Side-chain preferences of an antibody Fv modelled against a Methylophaga HPt domain-containing protein

A leucine on a short loop between helices was the most distinctive residue of the site examined on the target, an HPt domain-containing protein from Methylophaga. All structures and binding effects described here were computed, and none was measured.

Target sequence: MERETTHALWDREGAYNRLLNDEALLQKMMQMFLDNVEKAMSVLESSRSQKDFVSIKAHAHKLKGSASAVGALRVVDDCIAIEEAANATDIERIESEMSLLKNDISDIQLTMTDYLNHNTT

Starting Fv: VH: QVQLVQSGAEVKKPGSSVKVSCKASGGTFNDFKISWVRQAPGQGLEYLGEVLSVLSKANYNKKFKGRVTITADKSTSTAYMELSSLRSEDTAVYYCARQGGIYSDPPRYELYWGQGTMVTVSS VL: DVVMTQSPLSLPVTLGQPASISCRSSQSLDDKIYLYNFNWFQQRPGQSPRRLIYKLSNRASGVPDRFSGSGSGTDFTLKISRVEAEDVGVYYCMQPWKKQRTFGQGTKLEIK

The two are predicted to dock like this:
């Protein structure tokens, strides 16, 4: 089940729609995601270094939910892959998927920050 | 497979209220968005509003603001639409439509419809 | 508020022939957020509506590839490349502008 579909970095239109077409609510959820994502990544990395597969899965699941809420679909895909690898106790796969996740987090952080700087309500 | 079951048909007097329910079956769903649409006999579709269960937040068509209340009970996977101060022109089939909420996994664009609830307002 | 105007309102079509339904908005939908939330719905006789097209041009699950959507600005089109008997019904465009959702008045497709 390795990476068969890679989607858009950011599905803003889908997130907007699920948030009742409320731009202010979308921006609030985006800011919350951005404010918490570095801690989420730090906790996930700590769990990986300890090879704590239960914690890896739990933290990947939590990050997946917050990414889904704001339409960060590539991050969602990365988190799904990490959950699958944790279920399989496949540490090599977890490391490779976390490398992809780091890149996608950097990309979504830049994209969302740029959006918020130009579209603050 | 998700299925939506709406409450049964209603006959109401002008000036009264009606409350239609929409329950998801075939699974446990506590994160959903329910939209309400109506269709008067021989007429087109008309949006009433929508509710996001996780935040208990609703959005309404301005035409109906003040008369329509849309709520969700995520513990029972049920949404409700209440229309007050009924008039004869409110006679319609009322549909609910459901899609995944803000934390749902893909697919995100699947839209499931209830069977419709006929509400007849007559003197 | 945005008004969606469909044409034609009645569309008799010979089986196997193409059909085209137009939808015009009263305001430009060039903003990416609104353009990508443009939908088409189908309602067969006696049935609940179903979504045919989402995000302007994407077919919903189970929708045959003879259906296609396109458009920009104020002008939007649903095309059926070869009409089949099961395509009988009423077709609605819909777009959400901010917190409001507006349907067109519907186009009734019939086999002549």
């Amino acid at each position: 089940m390795e990476r068969e579909t890679t989607h858009a970095l950011w599905d803003r239109e889908g997130a907007y729609n699920r948030l009742l077409n409320d731009e202010a609510l979308l921006q609030k959820m985006m800011q919350m995601f951005l404010d918490n994502v570095e801690k989420a990544m730090s906790v996930l990395e700590s769990s990986r270094s300890q090879k704590d597969f239960v914690s890896i899965k739990a933290h990947a699941h939590k990050l997946k939910g917050s990414a889904s809420a704001v339409g960060a679909l590539r991050v969602v895909d990365d988190c799904i892959a990490i959950e699958e690898a944790a279920n399989a106790t496949d540490i090599e796969r977890i490391e490779s998927e976390m490398s992809l996740l780091k890149n996608d987090i950097s990309d979504i952080q830049l994209t969302m920050t740029d959006y918020l700087n130009h579209n603050t309500t | 497979q998700v299925q939506l079951v709406q409450s049964g048909a209603e006959v109401k007097k002008p000036g009264s209220s009606v409350k239609v329910s929409c329950k998801a079956s075939g699974g446990t769903f506590n994160d959903f968005k329910i939209s309400w649409v109506r269709q008067a006999p021989g007429q087109g579709l008309e949006y009433l509003g929508e509710v996001l269960s996780v935040l208990s937040k609703a959005n309404y068509n301005k035409k109906f603001k003040g008369r329509v209340t849309i709520t969700a009970d995520k513990s029972t996977s049920t949404a409700y639409m209440e229309l007050s101060s009924l008039r004869s022109e409110d006679t319609a089939v009322y549909y609910c439509a459901r899609q995944g909420g803000i934390y749902s996994d893909p697919p995100r664009y699947e839209l499931y419809w209830g069977q419709g609830t006929m509400v007849t307002v007559s003197s | 508020d945005v008004v969606m105007t469909q044409s034609p309102l009645s569309l008799p079509v010979t089986l196997g022939q193409p059909a085209s339904i137009s939808c015009r908005s009263s305001q430009s939908l060039d903003d990416k957020i609104y353009l990508y939330n443009f939908n088409w719905f189908q309602q067969r006789p006696g049935q609940s509506p179903r979504r045919l097209i989402y995000k302007l041009s994407n077919r919903a699950s189970g929708v045959p590839d003879r259906f296609s959507g396109s458009g920009s600005g104020t002008d939007f089109t649903l095309k059926i490349s070869r009409v089949e008997a099961e395509d009988v019904g009423v077709y609605y465009c819909m777009q959400p502008w901010k917190k409001q959702r507006t349907f067109g008045q519907g186009t009734k497709l019939e086999i002549k």

The prefixes H: and L: mark the binder's heavy and light chains, and target residues carry no prefix. Numbering is sequential along each chain and follows no antibody scheme. The starting Fv served as the first lead.

Trial 1. Alanine was put in place of both H:Ser104 in CDR-H3, whose backbone hydrogen-bonded to Ser68, and L:Arg101 in CDR-L3, which grazed Asn17 and Asn21. In the presence of these mutations, predicted binding appeared diminished, and they were dropped. The backbone bond survived, but position L:101 left the interface and light-chain packing against Arg12, Glu13 and Asp22 was disturbed. The arginine may have steadied its neighbours, although neither mutation was tested alone.

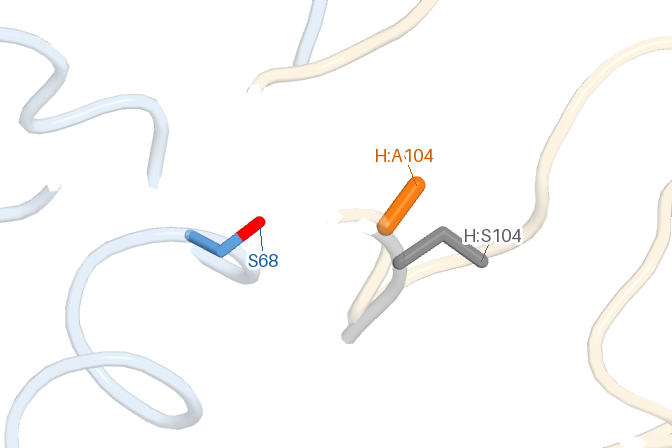
Alanine in place of H:Ser104 near Ser68, with the old side chain gray, the new one orange and target residues blue. In every panel, a dashed line is a polar contact in that particular model; the description keeps to bonds found in a majority of the models.

Trial 2. Asparagine was tried in place of H:Tyr103, a CDR-H3 residue resting on Gly65 and Ala69. The variant was modelled as a worse binder than the current lead and was discarded. It could not be placed reliably on the target. Glycine and alanine leave a flat helical surface, which probably suited a ring better than a short polar amide.

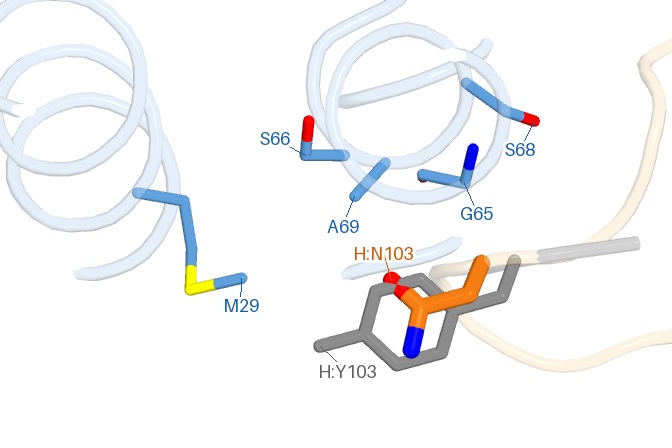
Asparagine in place of H:Tyr103, with Met29, Gly65 and Ala69.

Trial 3. Tyrosine was introduced in place of H:Pro107, which made no lasting target contact from CDR-H3. Compared with the current lead, the mutation was predicted to enhance affinity, and it was carried forward. The tyrosine lay against His7, Leu73 and Val76 and hydrogen-bonded to Asp77 and the Leu73 backbone, while H:Pro106 settled onto Ser68 and Leu73. This added surface apparently outweighed lost polar contacts, including the salt bridge from H:Asp105 to Lys64.

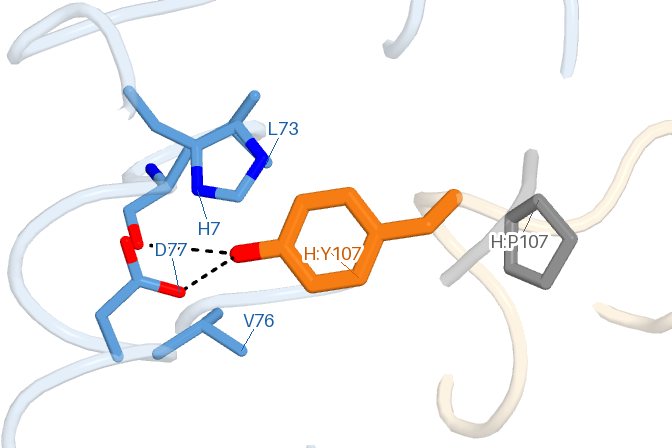
Tyrosine in place of H:Pro107, with His7, Leu73, Val76 and Asp77.

Trial 4. Leucine was put in place of L:Tyr36, which lay against Glu13, Gly14 and Asn17 from CDR-L1. In short, the variant was expected to bind about as well as the current lead, which was retained. Leucine only brushed Glu13, and L:Lys32 also lost its packing there, suggesting that these contacts contributed little.

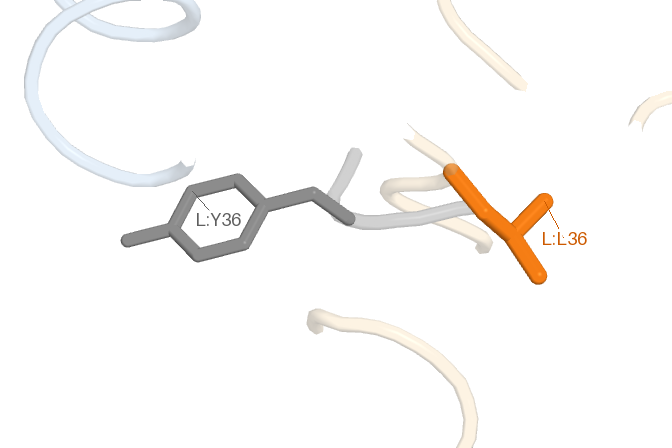
Leucine in place of L:Tyr36, with the old binder overlaid on the new pose and no target residue near enough to draw.

Trial 5. Proline in place of H:Gly100, which had no stable target contact, was combined in CDR-H3 with phenylalanine in place of H:Tyr103, which now covered Met29, Gly65 and Ala69. The prediction made the pair a likely improvement, and both mutations entered the current lead. Phenylalanine kept the same packing, proline stayed clear of the target, and L:Arg101 gained a hydrogen bond to Asn17, while H:Lys57 lost a salt bridge to Asp22. A stiffer loop or a less polar ring may have helped, but their effects were not separated.

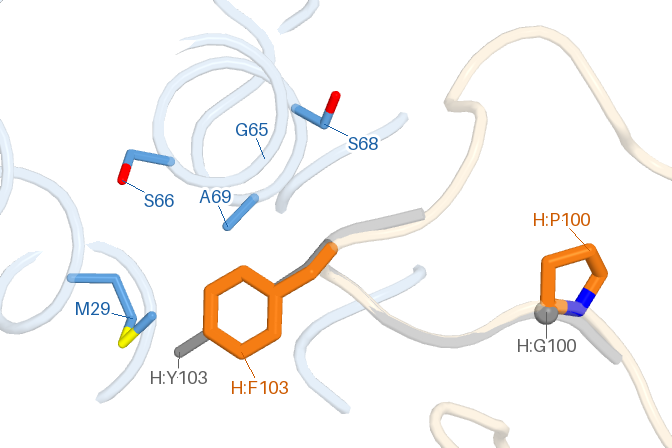
Phenylalanine in place of H:Tyr103 and proline in place of H:Gly100, with Met29, Gly65 and Ala69.

Trial 6. Valine in place of H:Ile102 accompanied glycine in place of H:Ser104, both in CDR-H3. The isoleucine had touched Arg18, Leu19 and Ala69 and shared a backbone hydrogen bond with Ala69, whereas the serine scarcely reached Ser68. With both mutations present, computed binding appeared unaffected, and neither was kept. Valine lost the Arg18 contact and the Ala69 bond, but the glycine backbone bonded to Ser68, perhaps in compensation.

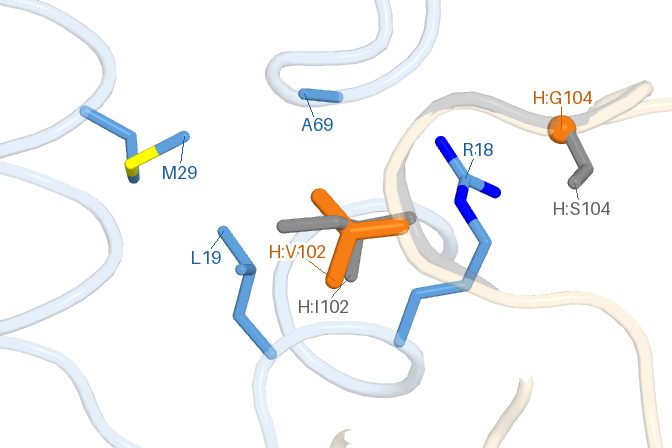
Valine in place of H:Ile102 and glycine in place of H:Ser104, with Arg18, Leu19, Met29 and Ala69.

Trial 7. Asparagine was put in place of H:Leu52, which met Leu19 and Leu20 from CDR-H2, and tyrosine in place of L:Lys99, the CDR-L3 salt-bridge partner of Asp22. The variant was predicted to be a far worse binder than the current lead and was rejected. No dependable binding geometry emerged. Losing hydrophobic cover on the target's leucines, the charge pair, or both could have been responsible.

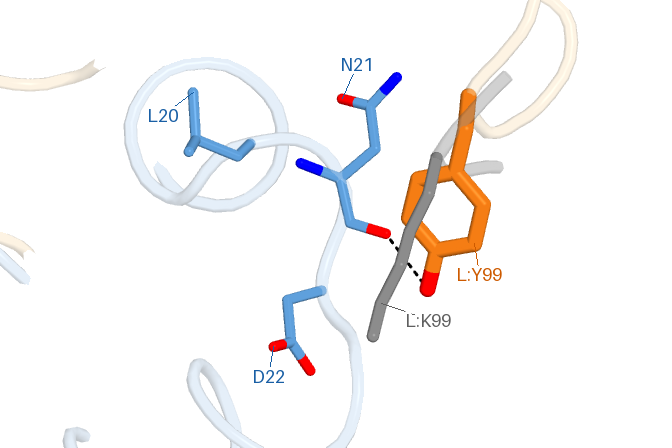
Tyrosine in place of L:Lys99, with Leu20, Asn21 and Asp22.

Trial 8. Tyrosine was tried in place of H:Ile102, which sat among Arg18, Leu19 and Ala69. Relative to the current lead, it was predicted to reduce affinity and was not adopted. The ring kept those neighbours and reached Met29, but the backbone bond to Ala69 disappeared and H:Phe103 lost its own Met29 contact. The larger side chain probably crowded this space.

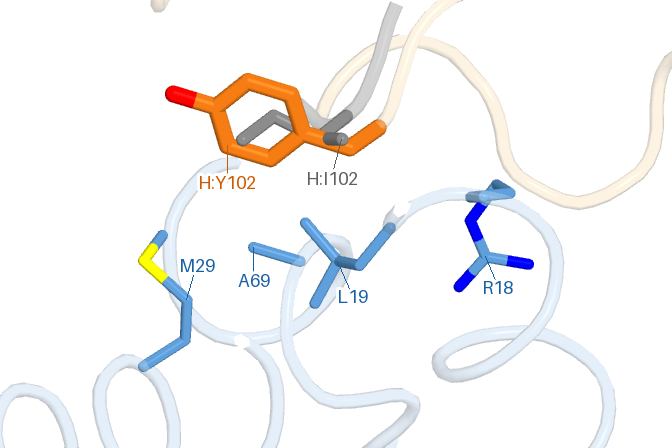
Tyrosine in place of H:Ile102, with Arg18, Leu19, Met29 and Ala69.

Trial 9. Glycine was put in place of L:Lys98, whose backbone hydrogen-bonded to Asn21 from CDR-L3. The upshot was about the same modelled binding, so the current lead stood. Glycine made the same bond, consistent with an interaction that needed no side chain.

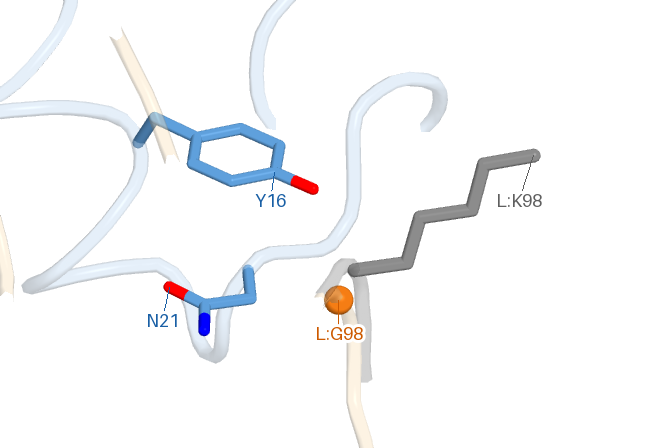
Glycine in place of L:Lys98, with Tyr16 and Asn21.

Trial 10. Glycine was introduced in place of H:Pro106, the CDR-H3 residue seated on Ser68, Leu73 and Val76. By prediction this was a likely setback, and proline was retained. The glycine backbone bonded to Arg18, but the packing vanished and H:Tyr107 lost hydrogen bonds to His7 and Asp77. Proline seemed both to supply nonpolar surface and to orient the adjacent tyrosine.

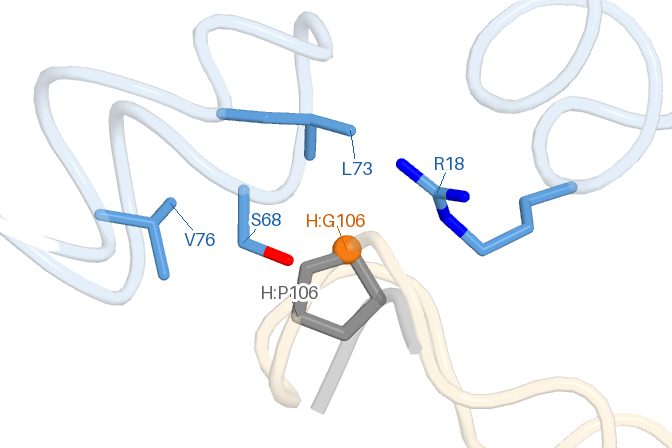
Glycine in place of H:Pro106, with Arg18, Ser68, Leu73 and Val76.

Trial 11. In CDR-L1, arginine in place of L:Lys32, which leaned on Glu13, was paired with tryptophan in place of L:Tyr34, which had no consistent target partner. In their presence, predicted binding appeared essentially unchanged, and neither was kept. Arginine added a salt bridge to Glu13, while tryptophan remained unengaged. Loss of the bridge between L:Lys55 and Asp11 may have cancelled any gain.

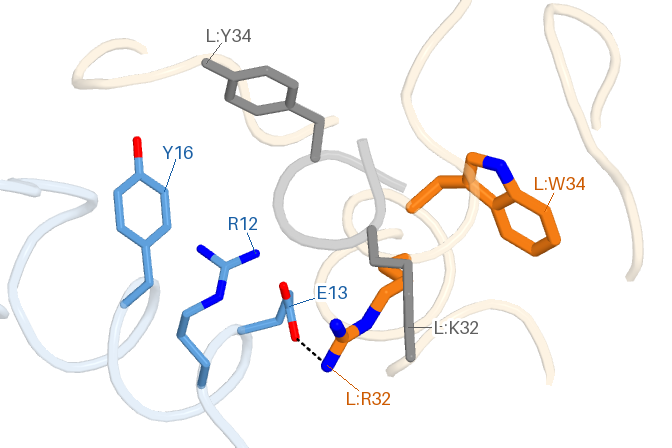
Arginine in place of L:Lys32 and tryptophan in place of L:Tyr34, with Arg12, Glu13 and Tyr16.

Trial 12. Serine was put in place of L:Asn37 in CDR-L1, which touched Asn17 and hydrogen-bonded to the Glu13 backbone. The variant was computed to be about as good a binder as the current lead, which remained in use. The shorter serine only skimmed Asn17, and hydrogen bonds from L:Pro96 to Asn21 and L:Arg101 to Asn17 lapsed. Such bonds may have offered little advantage over bonds to water.

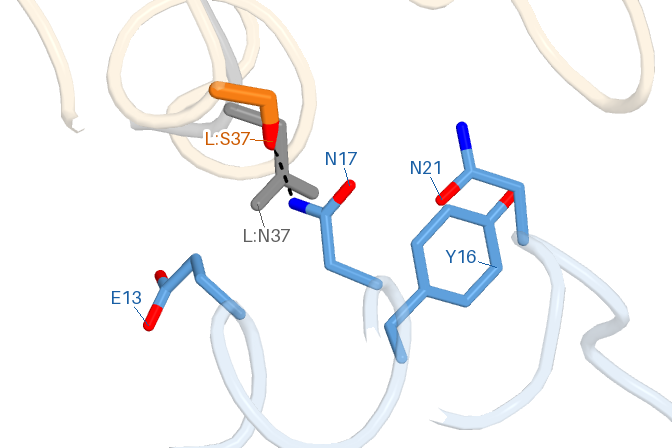
Serine in place of L:Asn37, with Glu13, Tyr16, Asn17 and Asn21.

Trial 13. Tyrosine in place of H:Phe103 and proline in place of H:Tyr107 restored two starting residues. The phenylalanine had covered Met29, Gly65 and Ala69, and the outgoing tyrosine had engaged His7, Leu73 and Asp77. Compared with the current lead, the pair was predicted to reduce affinity greatly and was rejected. H:Tyr103 missed Met29, and H:Pro107 held no stable contact. Trial 3 suggested that losing H:Tyr107 mattered, although the share due to H:Tyr103 remained unresolved.

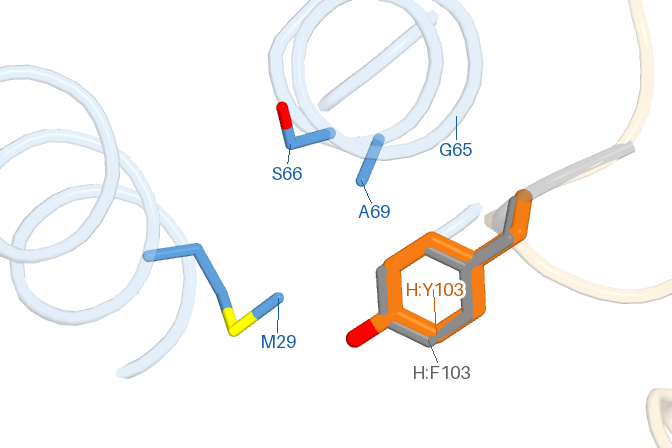
Tyrosine in place of H:Phe103, with Met29, Gly65, Ser66 and Ala69.

Trial 14. Proline was tried in place of H:Ile102, which contacted Arg18 and Leu19 and both touched and hydrogen-bonded to Ala69. Put simply, the variant was expected to bind better, and it became the current lead. Proline preserved all these contacts, its backbone and that of H:Ser104 gained bonds to Ser68, and H:Leu55 reached Met29. Some contacts with Asp11, Asn17 and Leu20 were lost elsewhere. The compact ring probably fitted where tyrosine had not, while restraining the backbone more than isoleucine or valine could.

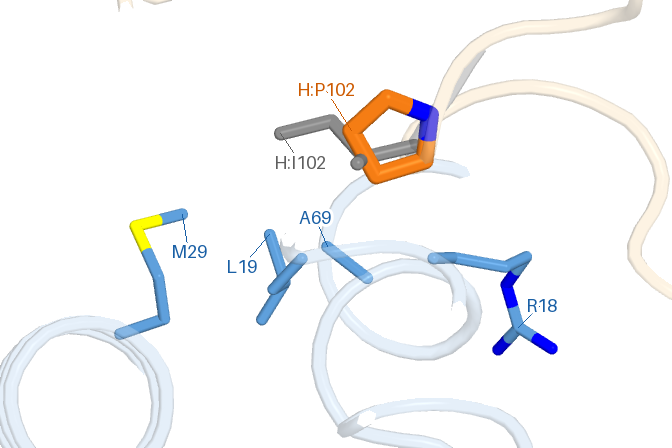
Proline in place of H:Ile102, with Arg18, Leu19, Met29 and Ala69.

Trial 15. Isoleucine was put in place of both H:Leu52, which rested on Leu19 and Leu20, and H:Pro106, which covered Ser68, Leu73 and Val76. The prediction indicated a large setback, and both mutations were dropped. H:Ile52 kept the same partners, whereas H:Ile106 exchanged Val76 for Arg18. H:Pro102 also lost its Ser68 bond, and H:Tyr107 its Leu73 packing. As in trial 10, removing the proline may have unsettled CDR-H3, though a cost from the differently branched H:Ile52 could not be excluded.

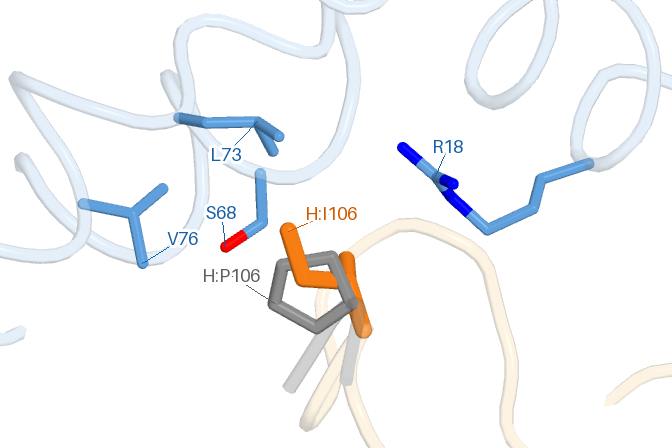
Isoleucine in place of H:Pro106, with Arg18, Ser68, Leu73 and Val76.

Trial 16. Valine was introduced in place of L:Ile33, which touched Glu13 and Tyr16 from CDR-L1. In its presence, modelled binding appeared unaffected, and the current lead was kept. Valine reached both residues, so the extra carbon of isoleucine seemed dispensable.

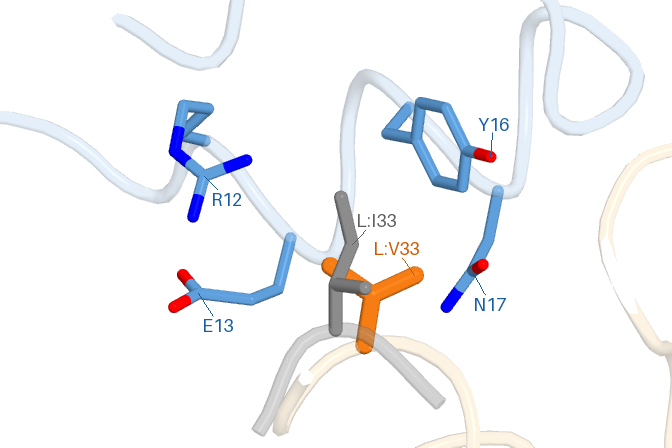
Valine in place of L:Ile33, with Arg12, Glu13, Tyr16 and Asn17.

The best design overall was that of trial 14, which differed from the start by H:Pro100, H:Pro102, H:Phe103 and H:Tyr107. It was predicted to bind far better than the starting Fv, and its interface was modelled with confidence.

Final Fv: VH: QVQLVQSGAEVKKPGSSVKVSCKASGGTFNDFKISWVRQAPGQGLEYLGEVLSVLSKANYNKKFKGRVTITADKSTSTAYMELSSLRSEDTAVYYCARQPGPFSDPYRYELYWGQGTMVTVSS VL: DVVMTQSPLSLPVTLGQPASISCRSSQSLDDKIYLYNFNWFQQRPGQSPRRLIYKLSNRASGVPDRFSGSGSGTDFTLKISRVEAEDVGVYYCMQPWKKQRTFGQGTKLEIK

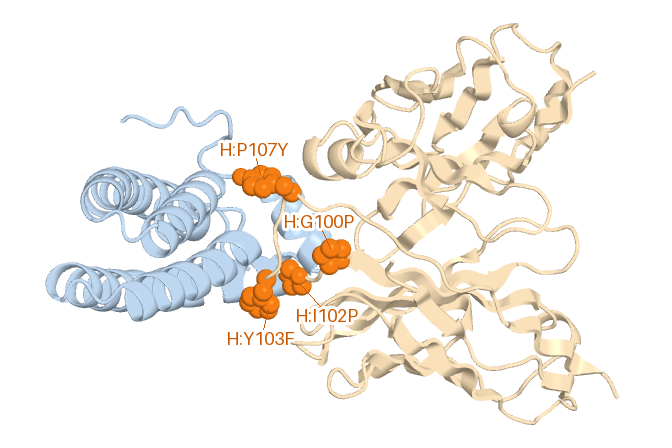
The whole final complex, with the target pale blue, the binder pale orange and side chains that differ from the start as orange spheres.

Taken together, the predictions favored a proline-rich, presumably rigid CDR-H3 laid across the target's helices. They preferred a compact proline at H:102 against Arg18, Leu19 and Ala69, an aromatic ring at H:103 over Met29 and Ala69, proline at H:106 on Ser68, Leu73 and Val76, and tyrosine at H:107 to reach Leu73 and hydrogen-bond to Asp77. Only paired mutations supported proline at H:100, leucine at H:52 against Leu19 and Leu20, and lysine at L:99 opposite Asp22. The tested CDR-L1 positions and L:98 tolerated change without predicted gain. The predictions argued against a bulky ring at H:102, a small polar residue at H:103, replacement of H:Pro106 or H:Tyr107, and giving up the hydrophobic contact at H:52 together with the charge at L:99.